Fitting a nanobody to an mRNA interferase

How do you hold on to a surface where oily side chains sit right beside charged ones? That was the problem posed by this site on an mRNA interferase. Its strands present leucine and isoleucine, with acids and lysines close by, so a binder has to cover the greasy parts without leaving a buried charge unpaired.

The target sequence was: MIGEYKRYDVVLIDFGENTIGSEQDGIRPAIIIQNDKGNIFSSTTIAMPITSNIKHLNQPTHALLKKSKENGLPYNSMILAECLRQVSEKRIIKKMGAIKNKEMREKIKEIYLANFEG

The starting nanobody was: QVQLVESGGGLVQAGDSLRVSCAGSGFTFSKSSMGWFRQAPGKEREFVASILRKGVTSYADSVRGRFTISRDNAESMMYLQMNSLKPEDTAVYYCAAITPNYTGGTGGNYYDYWGQGTQVTVSS

Predicted complex (target, then binder):
Amino acid sequence: MIGEYKRYDVVLIDFGENTIGSEQDGIRPAIIIQNDKGNIFSSTTIAMPITSNIKHLNQPTHALLKKSKENGLPYNSMILAECLRQVSEKRIIKKMGAIKNKEMREKIKEIYLANFEG
Amino acid sequence: QVQLVESGGGLVQAGDSLRVSCAGSGFTFSKSSMGWFRQAPGKEREFVASILRKGVTSYADSVRGRFTISRDNAESMMYLQMNSLKPEDTAVYYCAAITPNYTGGTGGNYYDYWGQGTQVTVSS
Repeated sequence: MIGEYKRYDVVLIDFGENTIGSEQDGIRPAIIIQNDKGNIFSSTTIAMPITSNIKHLNQPTHALLKKSKENGLPYNSMILAECLRQVSEKRIIKKMGAIKNKEMREKIKEIYLANFEG
Repeated sequence: QVQLVESGGGLVQAGDSLRVSCAGSGFTFSKSSMGWFRQAPGKEREFVASILRKGVTSYADSVRGRFTISRDNAESMMYLQMNSLKPEDTAVYYCAAITPNYTGGTGGNYYDYWGQGTQVTVSS
């Protein structure tokens, strides 16, 4: 993605209409987590979906993300690191904002690693 | 002033085809994602099809394989080709847009602007 989106951008993504399974689908916000070199040289990126349905917040792969002018979210939300997904840049509708807060960026790294370490 | 104006609705018989159109003005059409919704009397408005600014399309299960969404950015037009129409397709069809600069979205569907609708009636 030719410099248009960066890691920690909050974007609106159309995950599509899925008639099979329980995957995250439809139009919803997500956080770009792919490194920026990958974002420049690939037509795909990696994103963590965000939900306004805040349940199981103590799960190690979940993190609270309060709405703010900076991140562009309309509701207080939860990041789902266990639901990270490769997506084509063509599914990105627009940038809503970004995560600039250092503590929140560290939390995002933590939930990503928690999913890996299991 | 953003405007979305639908046209091409009408009365047809089951099995017929019909093409509805949406003209957009007052915003950058080529940078917007567009969709079609429909509402039958006494029912909630439902998603029909969408086409993102980069061309990715999605369809509701009830229309997949029969309806085709398309866009012409040069003319600021979106289309819905409806083939093999059924009486249950009878509804007012609405054009909707997600524009790059508006953030007001309603209730999680994120479409910023809506047209007035065009009536499609399919007789048995």

All the structures and binding effects I describe were computed, and none was measured. Numbering runs sequentially along each chain, with no antibody scheme. A script made each candidate from the running best, at first the starting nanobody, and every edited residue is the binder's.

We began in CDR3 with Y111->H and D112->L. The tyrosine had rested on target I27, and the aspartate had grazed target K94. This variant was predicted to show far weaker binding than the running best. No reliable bound arrangement emerged, and either edit could have been responsible.

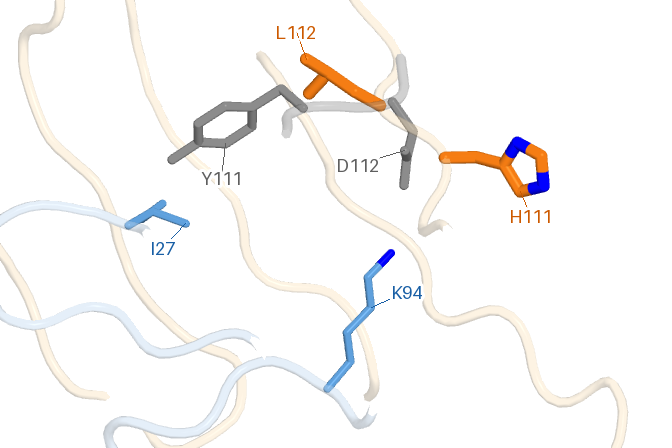
Y111->H and D112->L are laid onto the earlier pose near target I27 and K94, with old side chains gray, new ones orange and target residues blue. Here and below, any dashes link polar atoms that lie close in one sampled model; the discussion ignores those that don't recur across predictions.

Next came K54->E, at a CDR2 lysine lying against target K90, together with D112->Q near target K94. With these edits in place, the binder was expected to hold much more loosely. The model could not place it with confidence. An acid might be unwelcome near target E4 and E89, though the second edit clouds that reading.

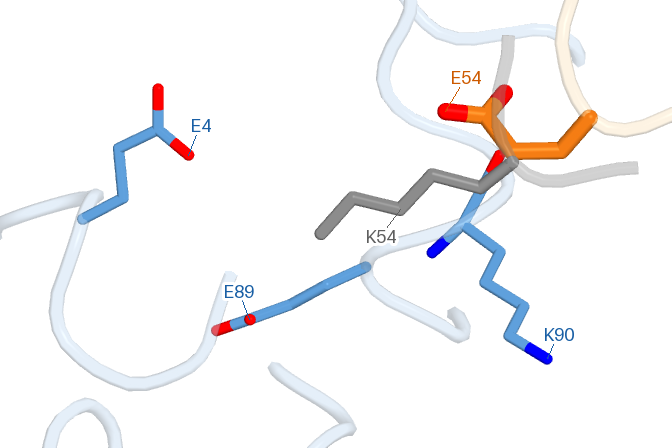
K54->E is shown with target E4, E89 and K90.

S58->K lengthened a CDR2 serine that had just brushed target D14, G16 and E17. Set against the running best, this candidate was a far weaker binder by prediction. A lysine beside acids sounds attractive, but no dependable complex formed, and the contacts do not say why.

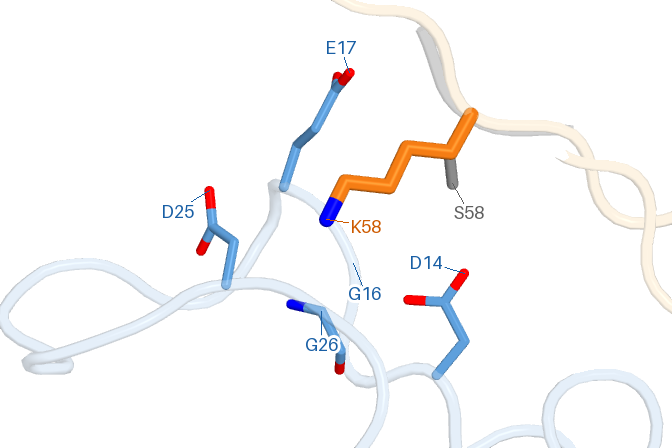
S58->K is shown with target D14, G16 and E17.

The following candidate combined R53->L with Y110->Q. The arginine had formed a salt bridge to target E4, and the tyrosine had covered target L12, I27, P29 and P74. We would expect much weaker binding from this variant. Its placement was uncertain. Taking an aromatic ring off a hydrophobic patch was plausibly costly, but the arginine was lost at the same time.

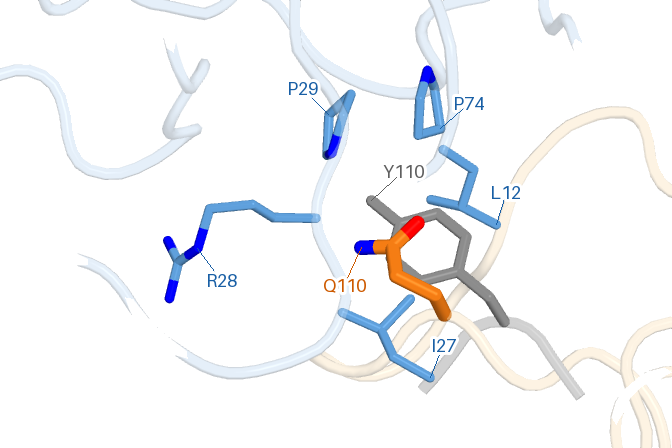
Y110->Q is shown with target L12, I27, P29 and P74.

Then we had I98->L, where CDR3 pressed on target I93 and K94, and Y111->M, over target I27. Once both were made, the modelled binder gripped far more loosely. It found no convincing position, so keeping both residues hydrophobic was apparently not enough.

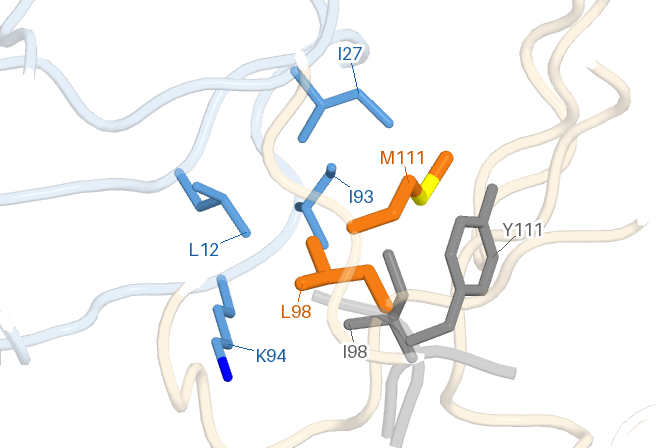
I98->L and Y111->M are shown with target L12, I27, I93 and K94.

In CDR1, S33->D replaced a serine in glancing contact with target I93. Compared with the running best, this was a much poorer predicted binder. The complex was left unresolved, perhaps because a carboxylate pays dearly for shedding water beside an isoleucine.

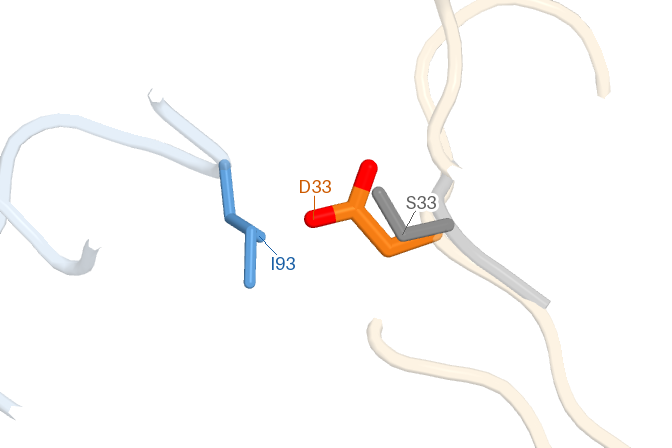
S33->D is laid onto the earlier pose beside target I93.

S58->R returned to the serine at the edge of target D14, G16 and E17. The computed binding fell far below that of the running best. As with lysine, there was no trustworthy structure to interpret. A positive charge here was evidently insufficient on the starting nanobody.

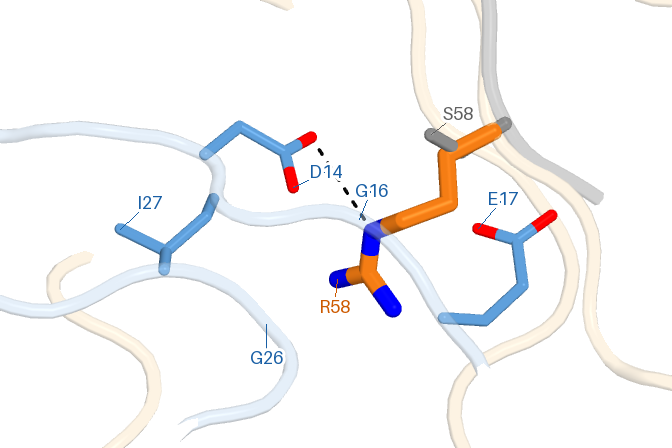
S58->R is shown with target D14, G16 and E17.

V56->N changed a CDR2 valine resting on target K90, while Y111->F removed the hydroxyl from the ring on target I27. With the pair adopted, the binder was predicted to attach far more weakly. Again it could not be placed reliably. Valine may suit the greasy stem of a lysine better than asparagine does, but this candidate did not isolate that edit.

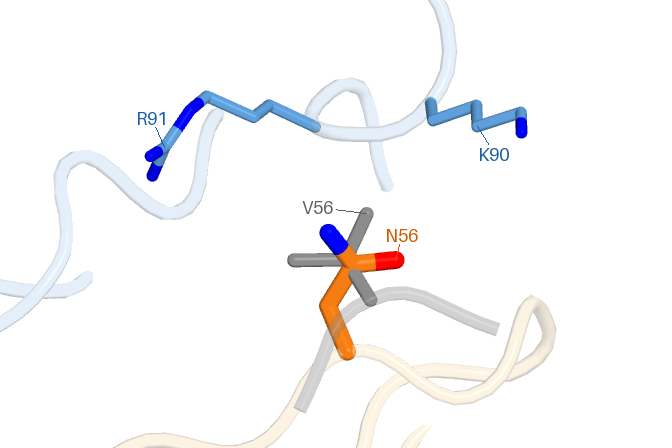
V56->N is shown with target K90 and R91.

Next were S33->V, beside target I93, and N101->D, at a CDR3 position with no lasting target contact. Against the running best, this variant was a weaker binder in the model. V33 did settle onto target I93 and binder I98 reached target I27, while D101 stayed out of contact. However, binder V56 came away from target K90. The new packing may have come at CDR2's expense, or the added charge may have hurt.

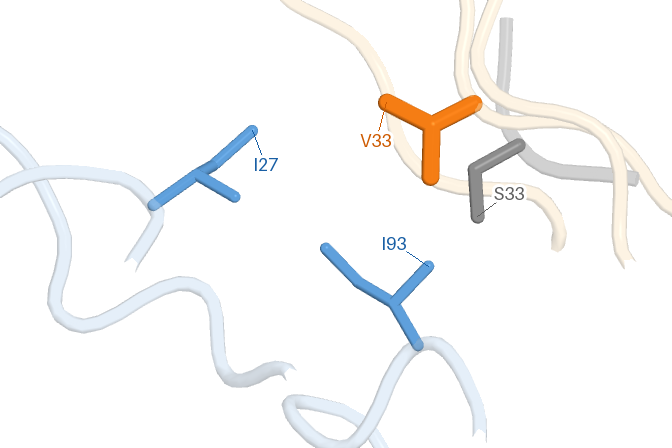
S33->V is shown with target I27 and I93.

L52->Y enlarged a CDR2 leucine nestled against target D14, R91 and I93, and came with Y111->M over target I27. This variant was expected to show much weaker binding. No clear docking arrangement appeared. The ring may have crowded the leucine's niche, although the methionine could equally be to blame.

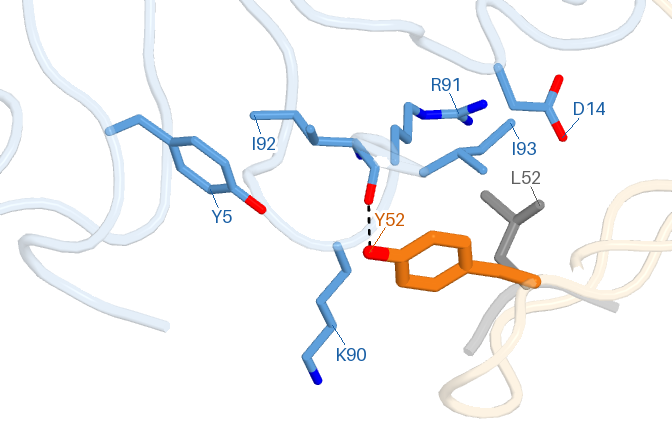
L52->Y is shown with target D14, R91 and I93.

V56->S shrank the valine on target K90, and Y110->W enlarged the ring over target L12, I27, P29 and P74. With both in place, predicted binding loosened sharply. Without a credible complex, I cannot separate the lost valine packing from the larger ring.

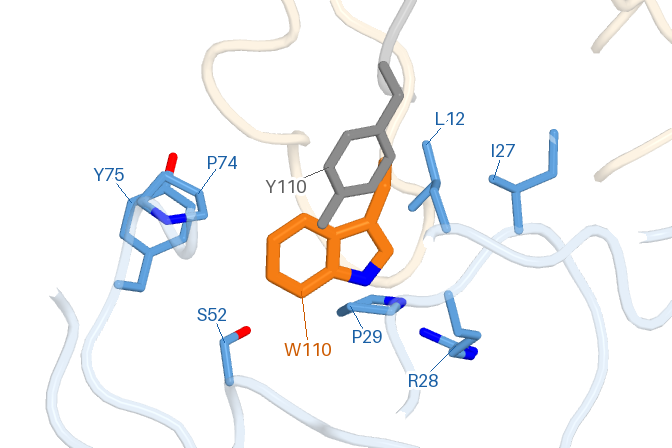
Y110->W is shown with target L12, I27, P29 and P74.

I98->F, on its own, replaced the isoleucine against target I93 and K94. Beside the running best, it was a far weaker modelled binder. It had no well-defined position, which suggests that a rigid ring fitted this space poorly. Nothing had yet displaced the starting nanobody.

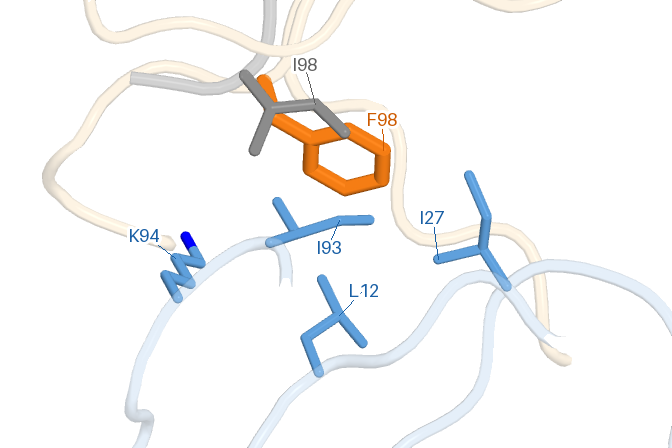
I98->F is shown with target L12, I27, I93 and K94.

Now take G107->V, at a CDR3 glycine skimming target Y75, together with Y110->W on the patch around target L12, I27, P29 and P74. This variant was predicted to show stronger binding, and it became the running best. V107 lay against target Y75. W110 kept the tyrosine's contacts, added target Y75 and M96, and made a hydrogen bond to the backbone of target I27. An indole offers a broader face and an NH donor, which probably suited this patch. Since tryptophan had fared badly alongside V56->S, the credit belongs to the pair.

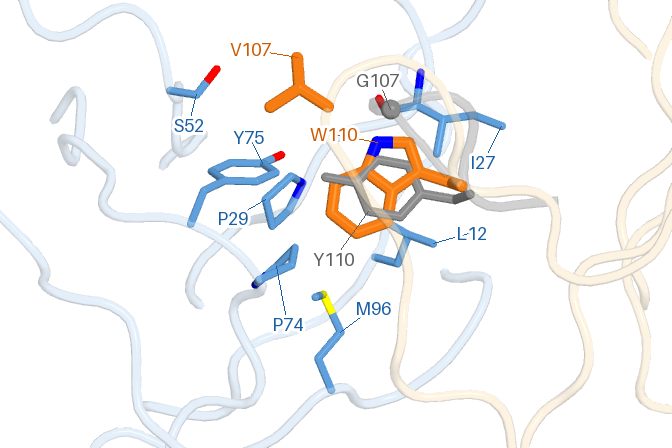
Y110->W and G107->V are shown with target L12, I27, P29, P74, Y75 and M96.

On that background came S58->R, near target D14, G16 and E17, with Y102->G, at a CDR3 residue whose backbone was hydrogen-bonded to target K94. Once these were adopted, the binder was expected to hold more tightly, and both were carried forward. R58 formed a salt bridge with target D14 and leaned on target G16. G102 kept the backbone bond, and binder T106 came to rest on target Y75. The same arginine had done poorly earlier, so its value seems to depend on the remodelled CDR3.

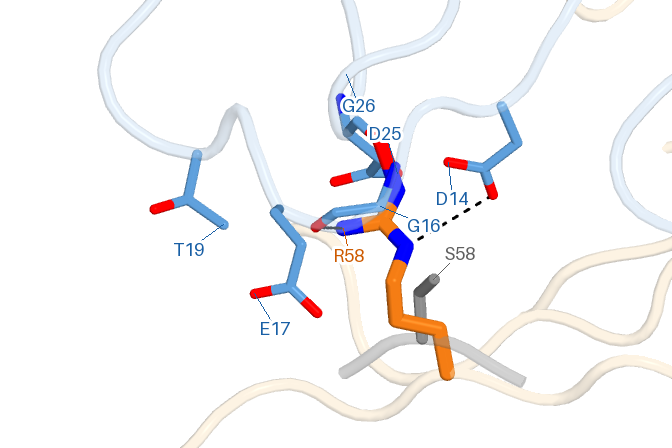
S58->R is shown with target D14, G16 and E17.

P100->L replaced a CDR3 proline that only brushed target K94. Set against the new running best, it was a far weaker predicted binder. The leucine touched that lysine just as lightly, and binder R58 gained packing on target D14, so the contacts do not explain the drop. Proline may have been bracing the loop.

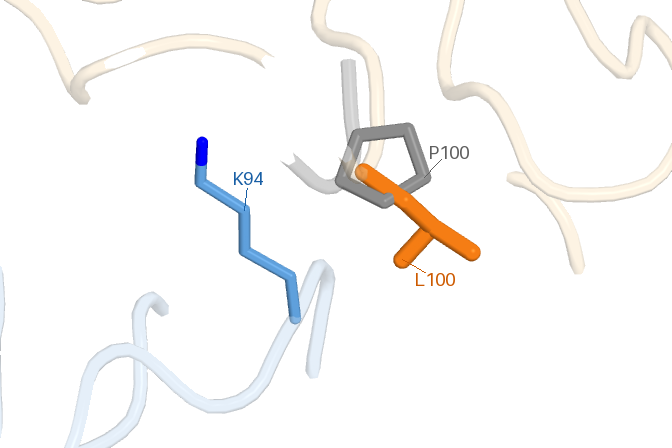
P100->L is shown with target K94.

G102->I put a side chain back on the residue whose backbone bonded to target K94. The calculation pointed to much weaker binding, with no settled complex. Tyrosine and glycine had both supported that bond, so I suspect isoleucine's branching next to the backbone more than its size.

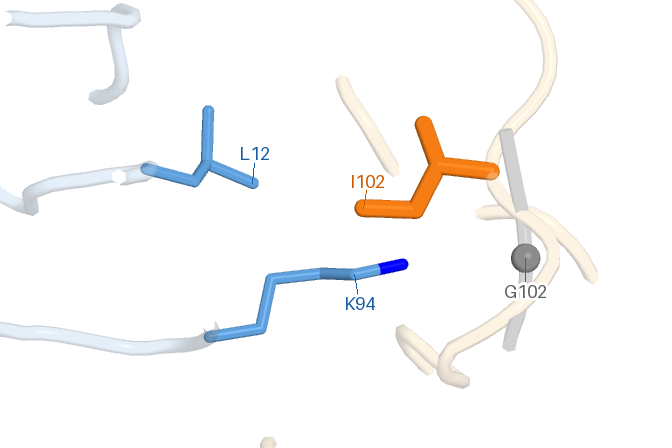
G102->I is shown with target L12 and K94.

Y111->I changed a tyrosine that by now only grazed target I27. With this edit made, the binder was predicted to hold far more loosely. The isoleucine made no persistent target contact. So small a loss hardly explains so large an effect, and the tyrosine may have helped to shape CDR3.

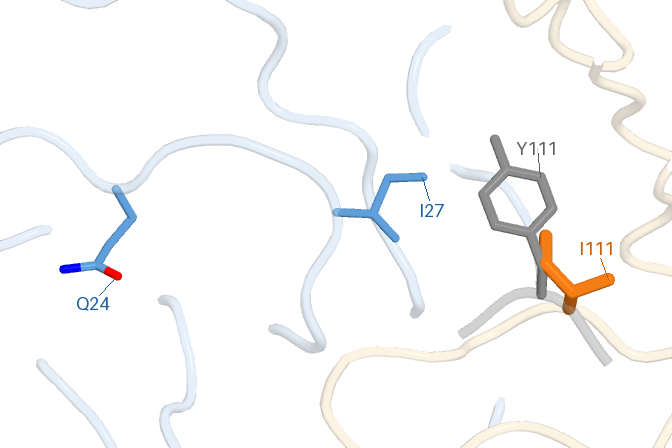
Y111->I is shown with target Q24 and I27.

R53->H replaced the CDR2 arginine that was salt-bridged to target E4. Relative to the running best, this variant was a stronger predicted binder, and it was kept. H53 gave up the salt bridge, hydrogen-bonded to the backbone of target I92 and I93, and packed against target I93. A compact ring fastened to the main chain was probably worth more than a flexible ion pair.

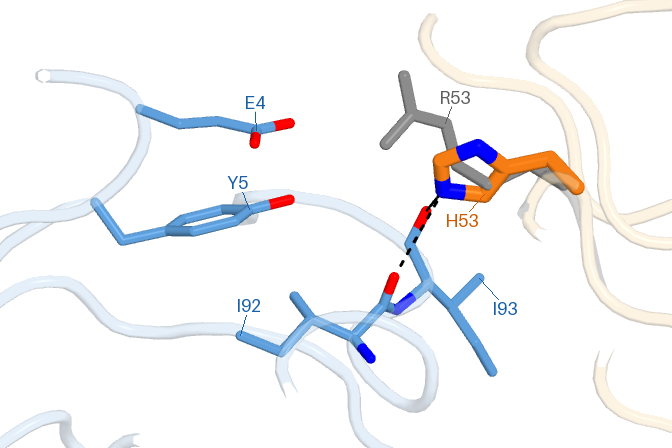
R53->H is shown with target E4, I92 and I93.

That candidate was the best overall, carrying R53->H, S58->R, Y102->G, G107->V and Y110->W. Its predicted binding was far better than the starting nanobody's, though the modelled interface was only moderately certain.

The final sequence was: QVQLVESGGGLVQAGDSLRVSCAGSGFTFSKSSMGWFRQAPGKEREFVASILHKGVTRYADSVRGRFTISRDNAESMMYLQMNSLKPEDTAVYYCAAITPNGTGGTVGNWYDYWGQGTQVTVSS

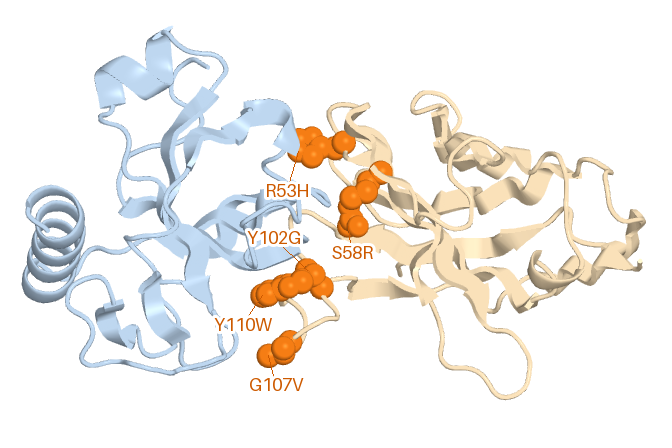
The whole final complex is shown with the target pale blue, the binder pale orange and the changed side chains as orange spheres.

So what does this target want? The predictions favor a broad aromatic with a hydrogen-bond donor at binder position 110, covering target L12, I27, P29, P74, Y75 and M96, with a small hydrophobe at 107 against target Y75. Around target I93 and K94, they favor aliphatic packing from binder L52 and I98, a compact polar ring at 53, and backbone hydrogen bonds from binder T99 and G102. Binder V56 supplies nonpolar contact with target K90. Positive charges meet the surrounding acids: binder K54 pairs with target E4 and E89, binder R58 with target D14 and E17, and framework R64 with target E17. That arginine at 58 was favored only with the altered CDR3.

In the binder, the predictions argue against an acid at 33, phenylalanine at 98 and isoleucine at 102. They also favor leaving P100 and Y111 alone, however little those residues seem to touch the target.